Side-chain replacements in a nanobody designed against a Rhodococcus DUF3263 domain-containing protein

The starting design was a nanobody (VHH) modelled against a largely helical site on a DUF3263 domain-containing protein from Rhodococcus. Residues are numbered sequentially along each chain, not by an antibody scheme.

Target sequence: MIAGGRTDAERIQAWRRLCDYLARNGAVSPHARWVVNFAITWAPFGGASPAELLETFGVSPGRYIQMLREALDPHGAADYVGTVKRQLSESLLQAWAGADPARSRARRAA

Starting nanobody: QVKLQESGGGLVQPGESLTLSCAVSVRISSIPFMGWYRQAPGKQREMVASISDDGTTSYLDSVKGRFTVSRDNTKNTVKLQMNSLKPEDTAIYYCNALDFVGDRTVEYWGQGTQVTVSS

This is the structural model for those sequences.
Amino acid sequence: MIAGGRTDAERIQAWRRLCDYLARNGAVSPHARWVVNFAITWAPFGGASPAELLETFGVSPGRYIQMLREALDPHGAADYVGTVKRQLSESLLQAWAGADPARSRARRAA
Amino acid sequence: QVKLQESGGGLVQPGESLTLSCAVSVRISSIPFMGWYRQAPGKQREMVASISDDGTTSYLDSVKGRFTVSRDNTKNTVKLQMNSLKPEDTAIYYCNALDFVGDRTVEYWGQGTQVTVSS
């Protein structure tokens, strides 16, 4: 795998491969796949703006982050599906830290 | 292409420990996910532990606190330390790797090693 790519493009591609893996295994619904792919697209920018989230999903930034967490919730799965969900969730939430109200305070202080 | 060979299985008493080892034919630092599955007679195969290339681990609930998975990139091996073994841990243990080659998902499996914990 090209996990942990050296450029933004390589990292985005690795994340899309993980999302594709989840979809091929029936682990994300079409809606969840949409939510995850949106997060991947905006990850290099630190997340999408509140306006973009309202336009695309009709939600606040906090609600969107909750939707992303729900889409990648492993539900206690002890297989590679669960492992991929945990890793992808951690990576995307970190990339979106500035857009998450709970985490943006900590990131600005750092 | 990738070959996985388990070792370290055997017959033990309850409460004893075993270390399983998995030798890998390619550099494991480039393999994003490796892990251990087990299968007992008449049961479905279940993942016991996994470890990603960044060191993140995950465990089956019933083995948390007793089993530890690790990577040794220098020796090109993945290990499973199994402590406080119980009869219900009796199974064939398989080393496994999940890799991505281009846009394809590829899983590699070892042949398995038997672990038997006498009741």
């Amino acid at each position: 795998m090209i996990a942990g790519g050296r450029t933004d493009a390589e990292r985005i591609q690795a994340w899309r491969r993980l999302c594709d893996y989840l979809a091929r295994n029936g682990a994300v619904s079409p809606h969840a796949r949409w939510v995850v792919n949106f997060a991947i697209t905006w990850a290099p920018f630190g997340g999408a703006s509140p306006a973009e989230l309202l336009e695309t999903f009709g939600v606040s930034p906090g609600r969107y982050i909750q939707m992303l967490r729900e889409a990648l919730d492993p539900h206690g799965a002890a297989d590679y599906v669960g492992t991929v969900k945990r890793q992808l969730s951690e990576s995307l939430l970190q990339a979106w830290a500035g857009a998450d109200p709970a985490r943006s305070r900590a990131r600005r202080a750092a | 292409q990738v070959k996985l060979q388990e070792s370290g299985g055997g017959l033990v008493q309850p409460g004893e420990s075993l270390t399983l080892s998995c030798a890998v034919s390619v550099r494991i630092s480039s393999i994003p996910f490796m892990g251990w599955y087990r299968q007992a007679p008449g049961k479905q195969r279940e993942m016991v532990a996994s470890i990603s290339d960044d060191g993140t681990t995950s465990y089956l609930d019933s083995v948390k606190g007793r089993f530890t998975v690790s990577r040794d990139n220098t020796k090109n091996t993945v290990k499973l330390q199994m402590n406080s073994l119980k009869p219900e841990d009796t199974a064939i243990y398989y080393c496994n790797a999940l890799d991505f080659v281009g846009d394809r998902t590829v899983e590699y499996w070892g042949q398995g090693t038997q672990v038997t914990v006498s009741s």

Nanobody Phe33, in CDR1, lay against target Leu18, Tyr80, Thr83, Val84 and Gln87, and framework Met47 covered target Ala78, Asp79 and Tyr80. Target Tyr80 also formed hydrogen bonds with nanobody Asn96 and the backbone of Gly35. In CDR2, Ser50 and Ser58 bonded to target Thr83 and Arg86, respectively. CDR3 gathered Leu98, Phe100 and Thr105 around target Tyr21, with Thr105 also hydrogen-bonded to target Arg24.

All structures and outcomes here were predicted by computer, and binding was never measured. Each design was made from, and compared with, the best one so far, termed the template.

Design 1. R104G, in CDR3, strengthened the modelled interaction. Nanobody Arg104 had made no lasting contact, and the glycine only grazed target Arg17, so direct contacts did not explain the gain. Removing a positive charge near target Arg17 and Arg24 may have helped, as may the backbone freedom of glycine. This design became the template.

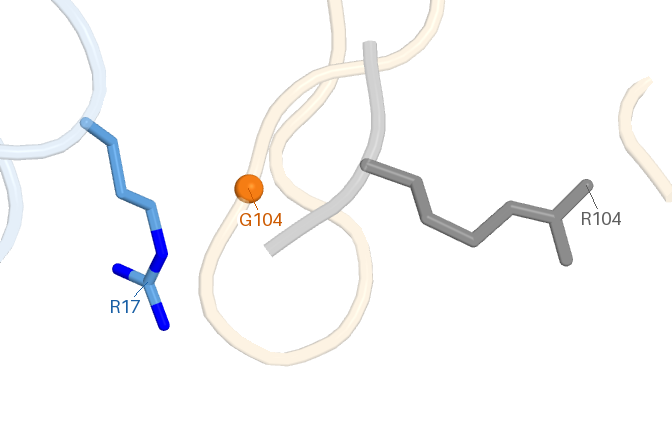
R104G beside target Arg17, with the old side chain in gray, the new one in orange and target residues in blue. In every panel, a dashed line is a polar contact in that particular model; a bond that most other predictions lack is treated as absent in the text.

Design 2. With D54G in CDR2 and T105D in CDR3, the modelled interaction grew stronger. Nanobody Asp105 formed a salt bridge with target Arg24, where threonine had offered a hydrogen bond, and also rested against target Tyr21. Gly54 gave up the aspartate's contacts with target Met1 and merely brushed Gln87. Nanobody Thr56 gained contact with target Arg86 and a hydrogen bond to Glu90, while Phe100 returned to target Tyr21. The charge pair was a plausible source of the gain, but neither replacement was tested alone. Both were carried forward.

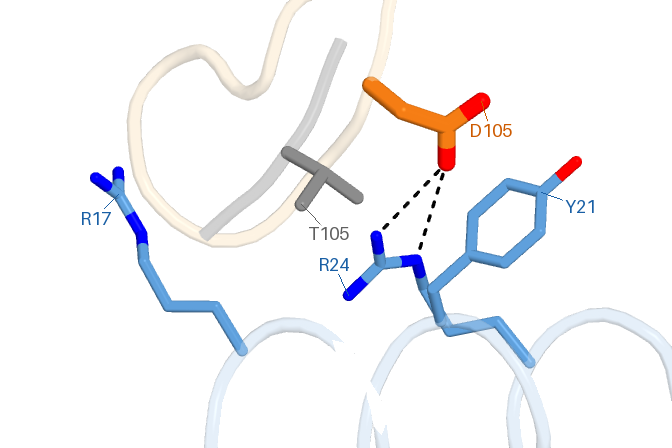
T105D with target Arg17, Tyr21 and Arg24.

Design 3. S58L in CDR2, together with D103S in CDR3, weakened the modelled interaction. Nanobody Ser58 had hydrogen-bonded to target Thr83 and Arg86, whereas leucine, lacking a hydroxyl, simply lay against Arg86, Gln87 and Glu90. Ser103 lost the backbone bond that Asp103 had made to target Arg24. The nanobody shifted and found some new contacts, but its Phe33 left target Tyr80 and Thr83, and its Gly35 no longer bonded to Tyr80. Either replacement could have been responsible, and neither was kept.

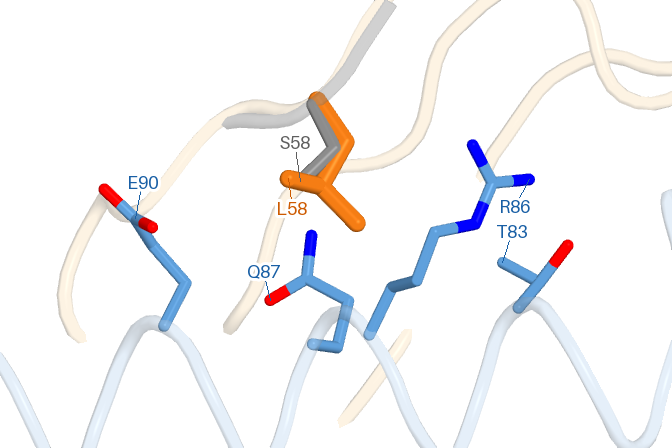
S58L with target Thr83, Arg86, Gln87 and Glu90, the old binder superposed on the new pose.

Design 4. I28L in CDR1 and E107Q in CDR3 gave a much stronger modelled interaction. Nanobody residue 28 had no persistent contact in either form, and residue 107 lay against target Tyr80 both before and after. The gains appeared elsewhere: framework Tyr37 met target Asp79 and hydrogen-bonded to it, and Ser58 settled against target Thr83. Removing a negative charge may have eased the approach to Asp79, although an effect of Leu28 on the shape of CDR1 could not be excluded. The pair entered the template.

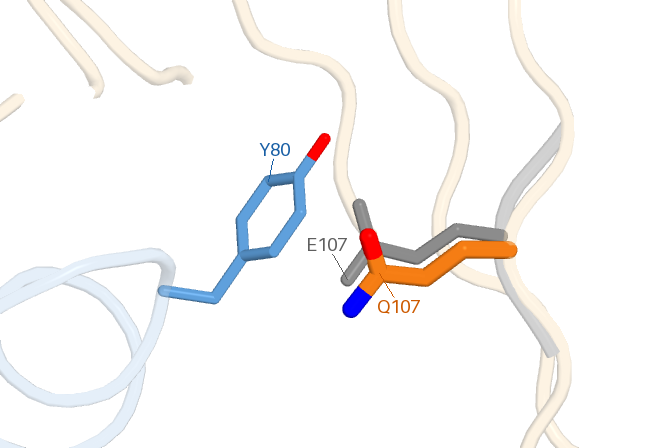
E107Q beside target Tyr80.

Design 5. The CDR2 replacements D53E and T56Y left the modelled interaction about the same. The longer Glu53 did not retain the salt bridge from nanobody Asp53 to target Arg6. Tyr56 spread over target Arg86, Gln87 and Glu90 but lost the threonine's hydrogen bond to Glu90. Nanobody Phe33, Ser52 and Gly54 gained contacts with target Gln87, while Ser58 eased away from Thr83. Gains and losses may have cancelled, and the template was unchanged.

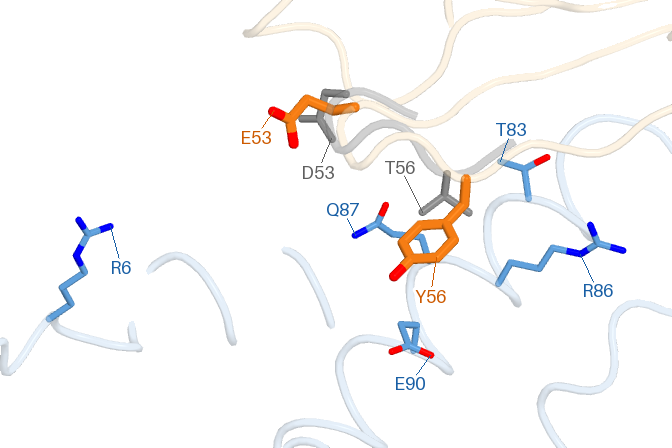
T56Y and D53E with target Arg6, Thr83, Arg86, Gln87 and Glu90.

Design 6. S50Q, in CDR2, made the modelled interaction much weaker. Like the serine, Gln50 touched target Tyr80 and hydrogen-bonded to Thr83, and it also pressed against Thr83. However, nanobody Tyr37 lost its close fit with target Asp79, and Met47 lost Tyr80. The longer side chain probably crowded this spot and held the neighbouring framework away from the target. Ser50 was retained.

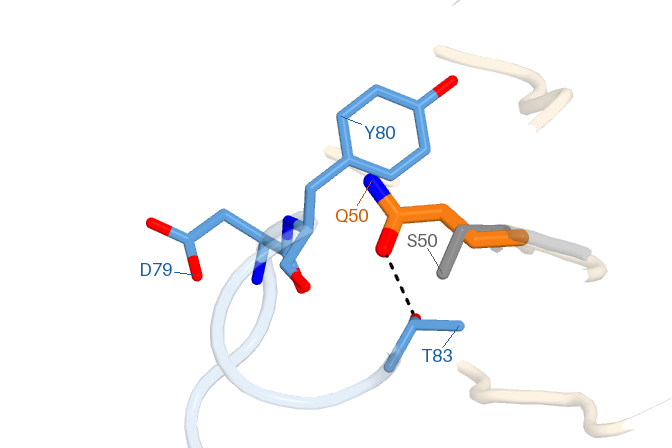
S50Q with target Asp79, Tyr80 and Thr83.

Design 7. When S50Q was combined with F100R in CDR3, the modelled interaction was again far weaker than the template's. The nanobody adopted a different pose, with Gln50 at target Pro30 and His31. Its Phe100 had covered target Arg17, Leu18 and Tyr21, whereas Arg100 ended up near the like charge of target Arg33. Arginine seemed a poor match for the patch the ring had covered, but S50Q alone had already caused a large loss, so the cost of F100R was uncertain. Both were discarded.

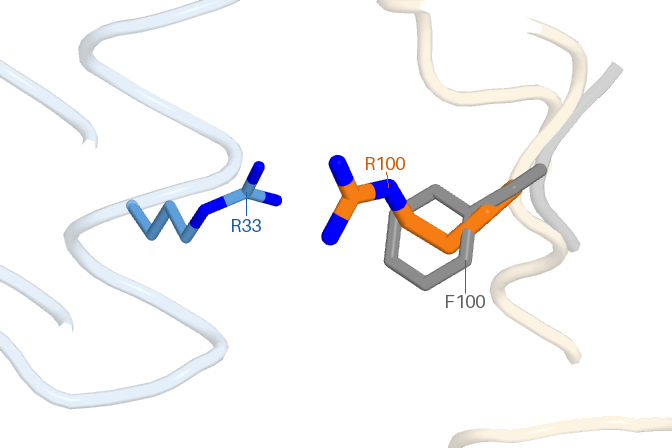
F100R near target Arg33, the old binder superposed on the new pose.

Design 8. M34V, in CDR1, had little effect on the modelled interaction. Both residues made only glancing contact with target Tyr80. This position usually faces the nanobody core, which could explain why another hydrophobic residue changed so little at the interface. Met34 stayed in the template.

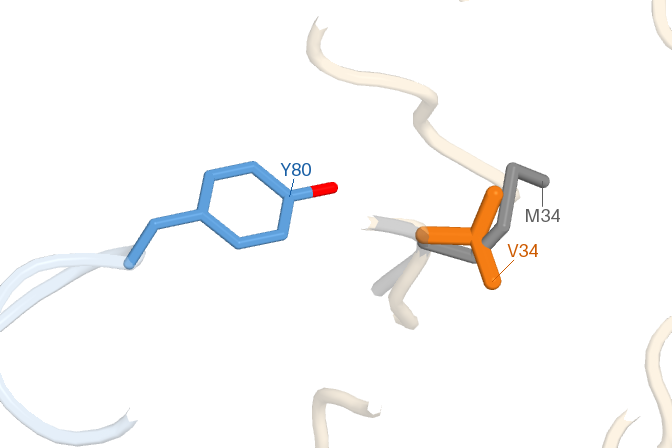
M34V near target Tyr80.

Design 9. L98F, in CDR3, sharply weakened the modelled interaction. Nanobody Leu98 had fitted against both target Tyr21 and Tyr80, but with phenylalanine the nanobody could not be placed reliably. The space by these two rings apparently required a particular shape, and hydrophobicity alone was not enough. The replacement was dropped.

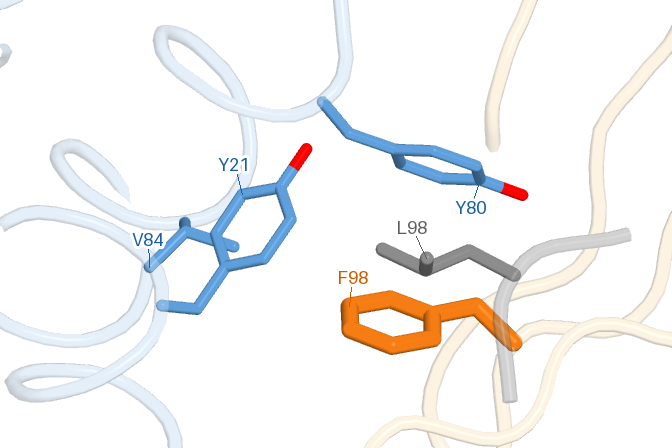
L98F with target Tyr21, Tyr80 and Val84.

Design 10. With D105P in CDR3, the modelled interaction became much weaker. Nanobody Asp105 had lain against target Tyr21 and paired with Arg24, and the proline variant had no dependable pose. Proline removes the charge and also restricts the backbone, so the loss could have reflected the missing salt bridge, a distorted loop or both. Asp105 was kept.

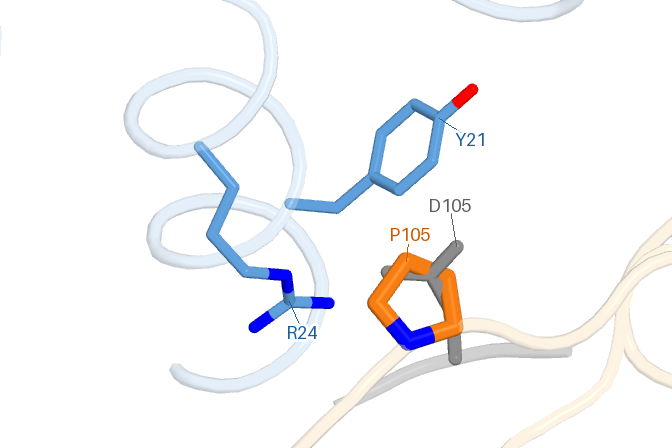
D105P with target Tyr21 and Arg24, the variant superposed on the earlier design's pose.

Design 11. S50A, in CDR2, left the modelled interaction essentially unchanged. Nanobody Ala50 could not hydrogen-bond to target Thr83, but it fitted against both Thr83 and Tyr80. Taken with the glutamine result, this suggested that small size mattered more here than the hydroxyl. The template kept its serine.

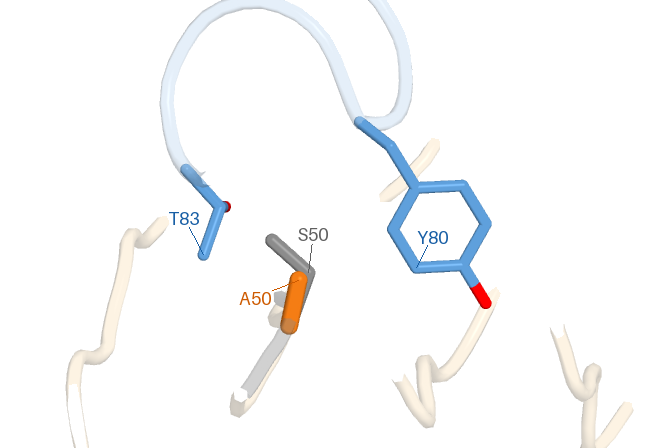
S50A with target Tyr80 and Thr83.

Design 12. I51P, in CDR2, produced a far weaker modelled interaction. Nanobody Ile51 had only skimmed target Thr83, and Pro51 made a backbone hydrogen bond to Gln87 in a shifted pose. CDR1 gained contacts with target Arg6 and Ala14, but Phe33 lost target Leu18, and the bonds from Gly35 to target Tyr80 and from Tyr37 to target Asp79 disappeared. Proline, which lacks a backbone amide hydrogen, may have disturbed the strand leading into CDR2. It was not adopted.

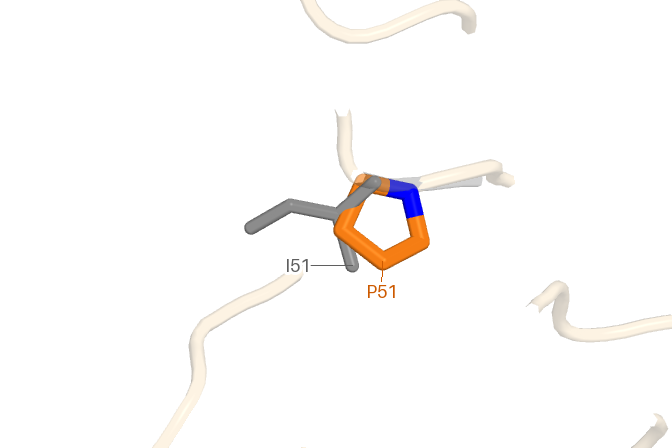
I51P, the old binder superposed on the new pose, with no target residue near enough to be drawn.

Design 13. The modelled interaction weakened with D53L in CDR2 and A97I in CDR3. Leu53 gave up the salt bridge to target Arg6 and hardly reached Gln87, while residue 97 stayed marginal to target Tyr80. Nanobody Ser58 also lost its hydrogen bond to target Thr83. The Arg6 bridge had been lost in design 5 without a net penalty, so its absence need not have been the cause, and added bulk at position 97 may have contributed. Neither replacement was kept.

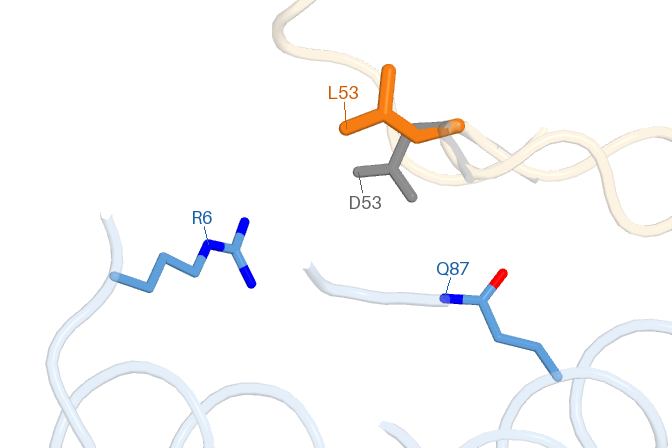
D53L with target Arg6 and Gln87.

Design 14. I51M in CDR2 and L98N in CDR3 greatly weakened the modelled interaction. No trustworthy pose emerged, so new contacts could not be assigned. A polar asparagine would be expected to substitute poorly for leucine against target Tyr21 and Tyr80. Nanobody Ile51 had little target contact, but its replacement might have altered the support for CDR2, and the two effects were not separated. The template stood.

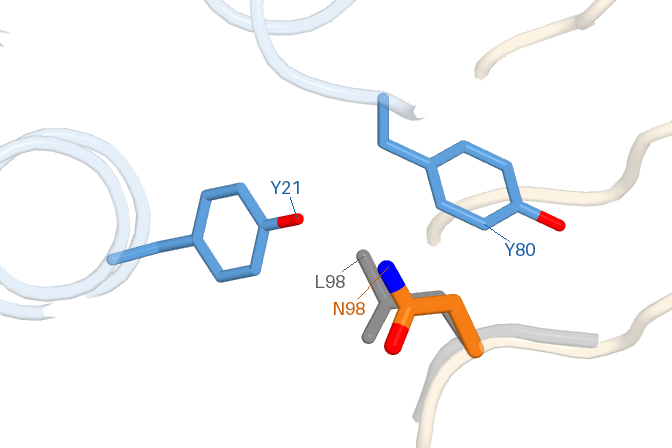
L98N with target Tyr21 and Tyr80, the variant superposed on the earlier design's pose.

Design 15. S52N in CDR2 with G104E in CDR3 made the modelled interaction far weaker. Local contacts offered little explanation, since nanobody residue 52 still hydrogen-bonded to target Gln87 and residue 104 still only grazed Arg24. Elsewhere, Phe33 gained target Gln87, and Tyr37 traded its bond to target Asp79 for contact with Tyr80. Ser50 lost target Tyr80 and Thr56 lost target Arg86. Designs with either arginine or glutamate at 104 had fared worse than their glycine counterparts, hinting at a need for flexibility, although Asn52 could equally have caused this loss. Both replacements were set aside.

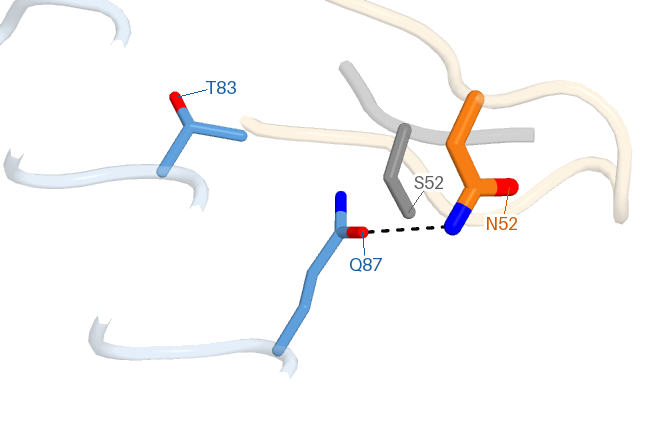
S52N with target Thr83 and Gln87.

Design 16. With L98M and D103R, both in CDR3, the modelled interaction was much weaker. The template's Leu98 had touched target Tyr21 and Tyr80, and its Asp103 backbone had bonded to Arg24, but the variant's placement was unresolved. Methionine may not have reproduced the branched shape of leucine, and Arg103 may have been repelled by target Arg24. Neither effect was isolated, and neither replacement was carried forward.

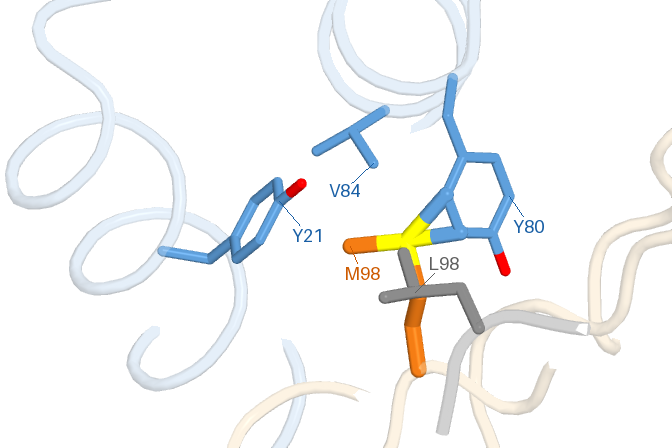
L98M with target Tyr21, Tyr80 and Val84.

The best design overall was design 4, which carried I28L, D54G, R104G, T105D and E107Q. Its interface was predicted with confidence, and its modelled interaction was far stronger than that of the starting nanobody.

Final nanobody: QVKLQESGGGLVQPGESLTLSCAVSVRLSSIPFMGWYRQAPGKQREMVASISDGGTTSYLDSVKGRFTVSRDNTKNTVKLQMNSLKPEDTAIYYCNALDFVGDGDVQYWGQGTQVTVSS

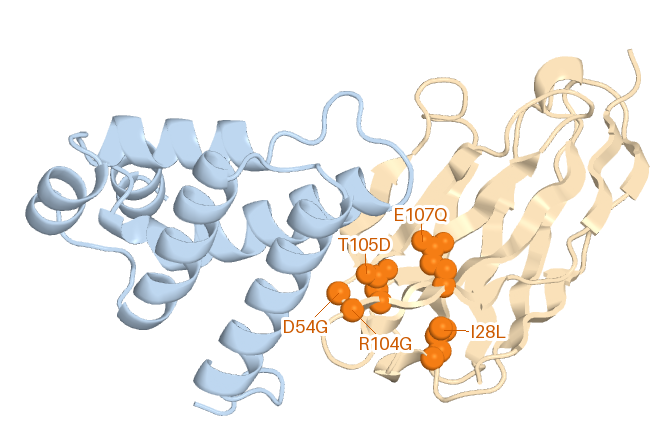
The whole final complex, with the target in pale blue, the nanobody in pale orange and side chains that differ from the start as orange spheres.

The predictions favored an interface built around target Tyr80 and the neighbouring Leu18 and Tyr21. On the nanobody, this meant aromatic rings at positions 33 and 100, leucine at 98, and hydrogen bonds to Tyr80 from Asn96 and the Gly35 backbone. Position 50 called for a small residue, either serine or alanine. Around this core, the favored design offered hydroxyls from Tyr37 to target Asp79, from Ser58 to target Thr83 and Arg86, from Ser52 to target Gln87, and from Thr56 to target Glu90. Its Asp105 and Asp53 paired with target Arg24 and Arg6, though the latter bridge appeared less important. Glycine at nanobody position 104 was favored on its own, whereas Gly54, Asp105, Leu28 and Gln107 were introduced only in pairs.

The predictions disfavored a long side chain at nanobody position 50, phenylalanine at 98, and proline at 51 or 105. Less certainly, because the evidence came from paired replacements, they argued against other substitutes for Leu98, leucine in place of Ser58, and added positive charge in CDR3 facing the target's arginines.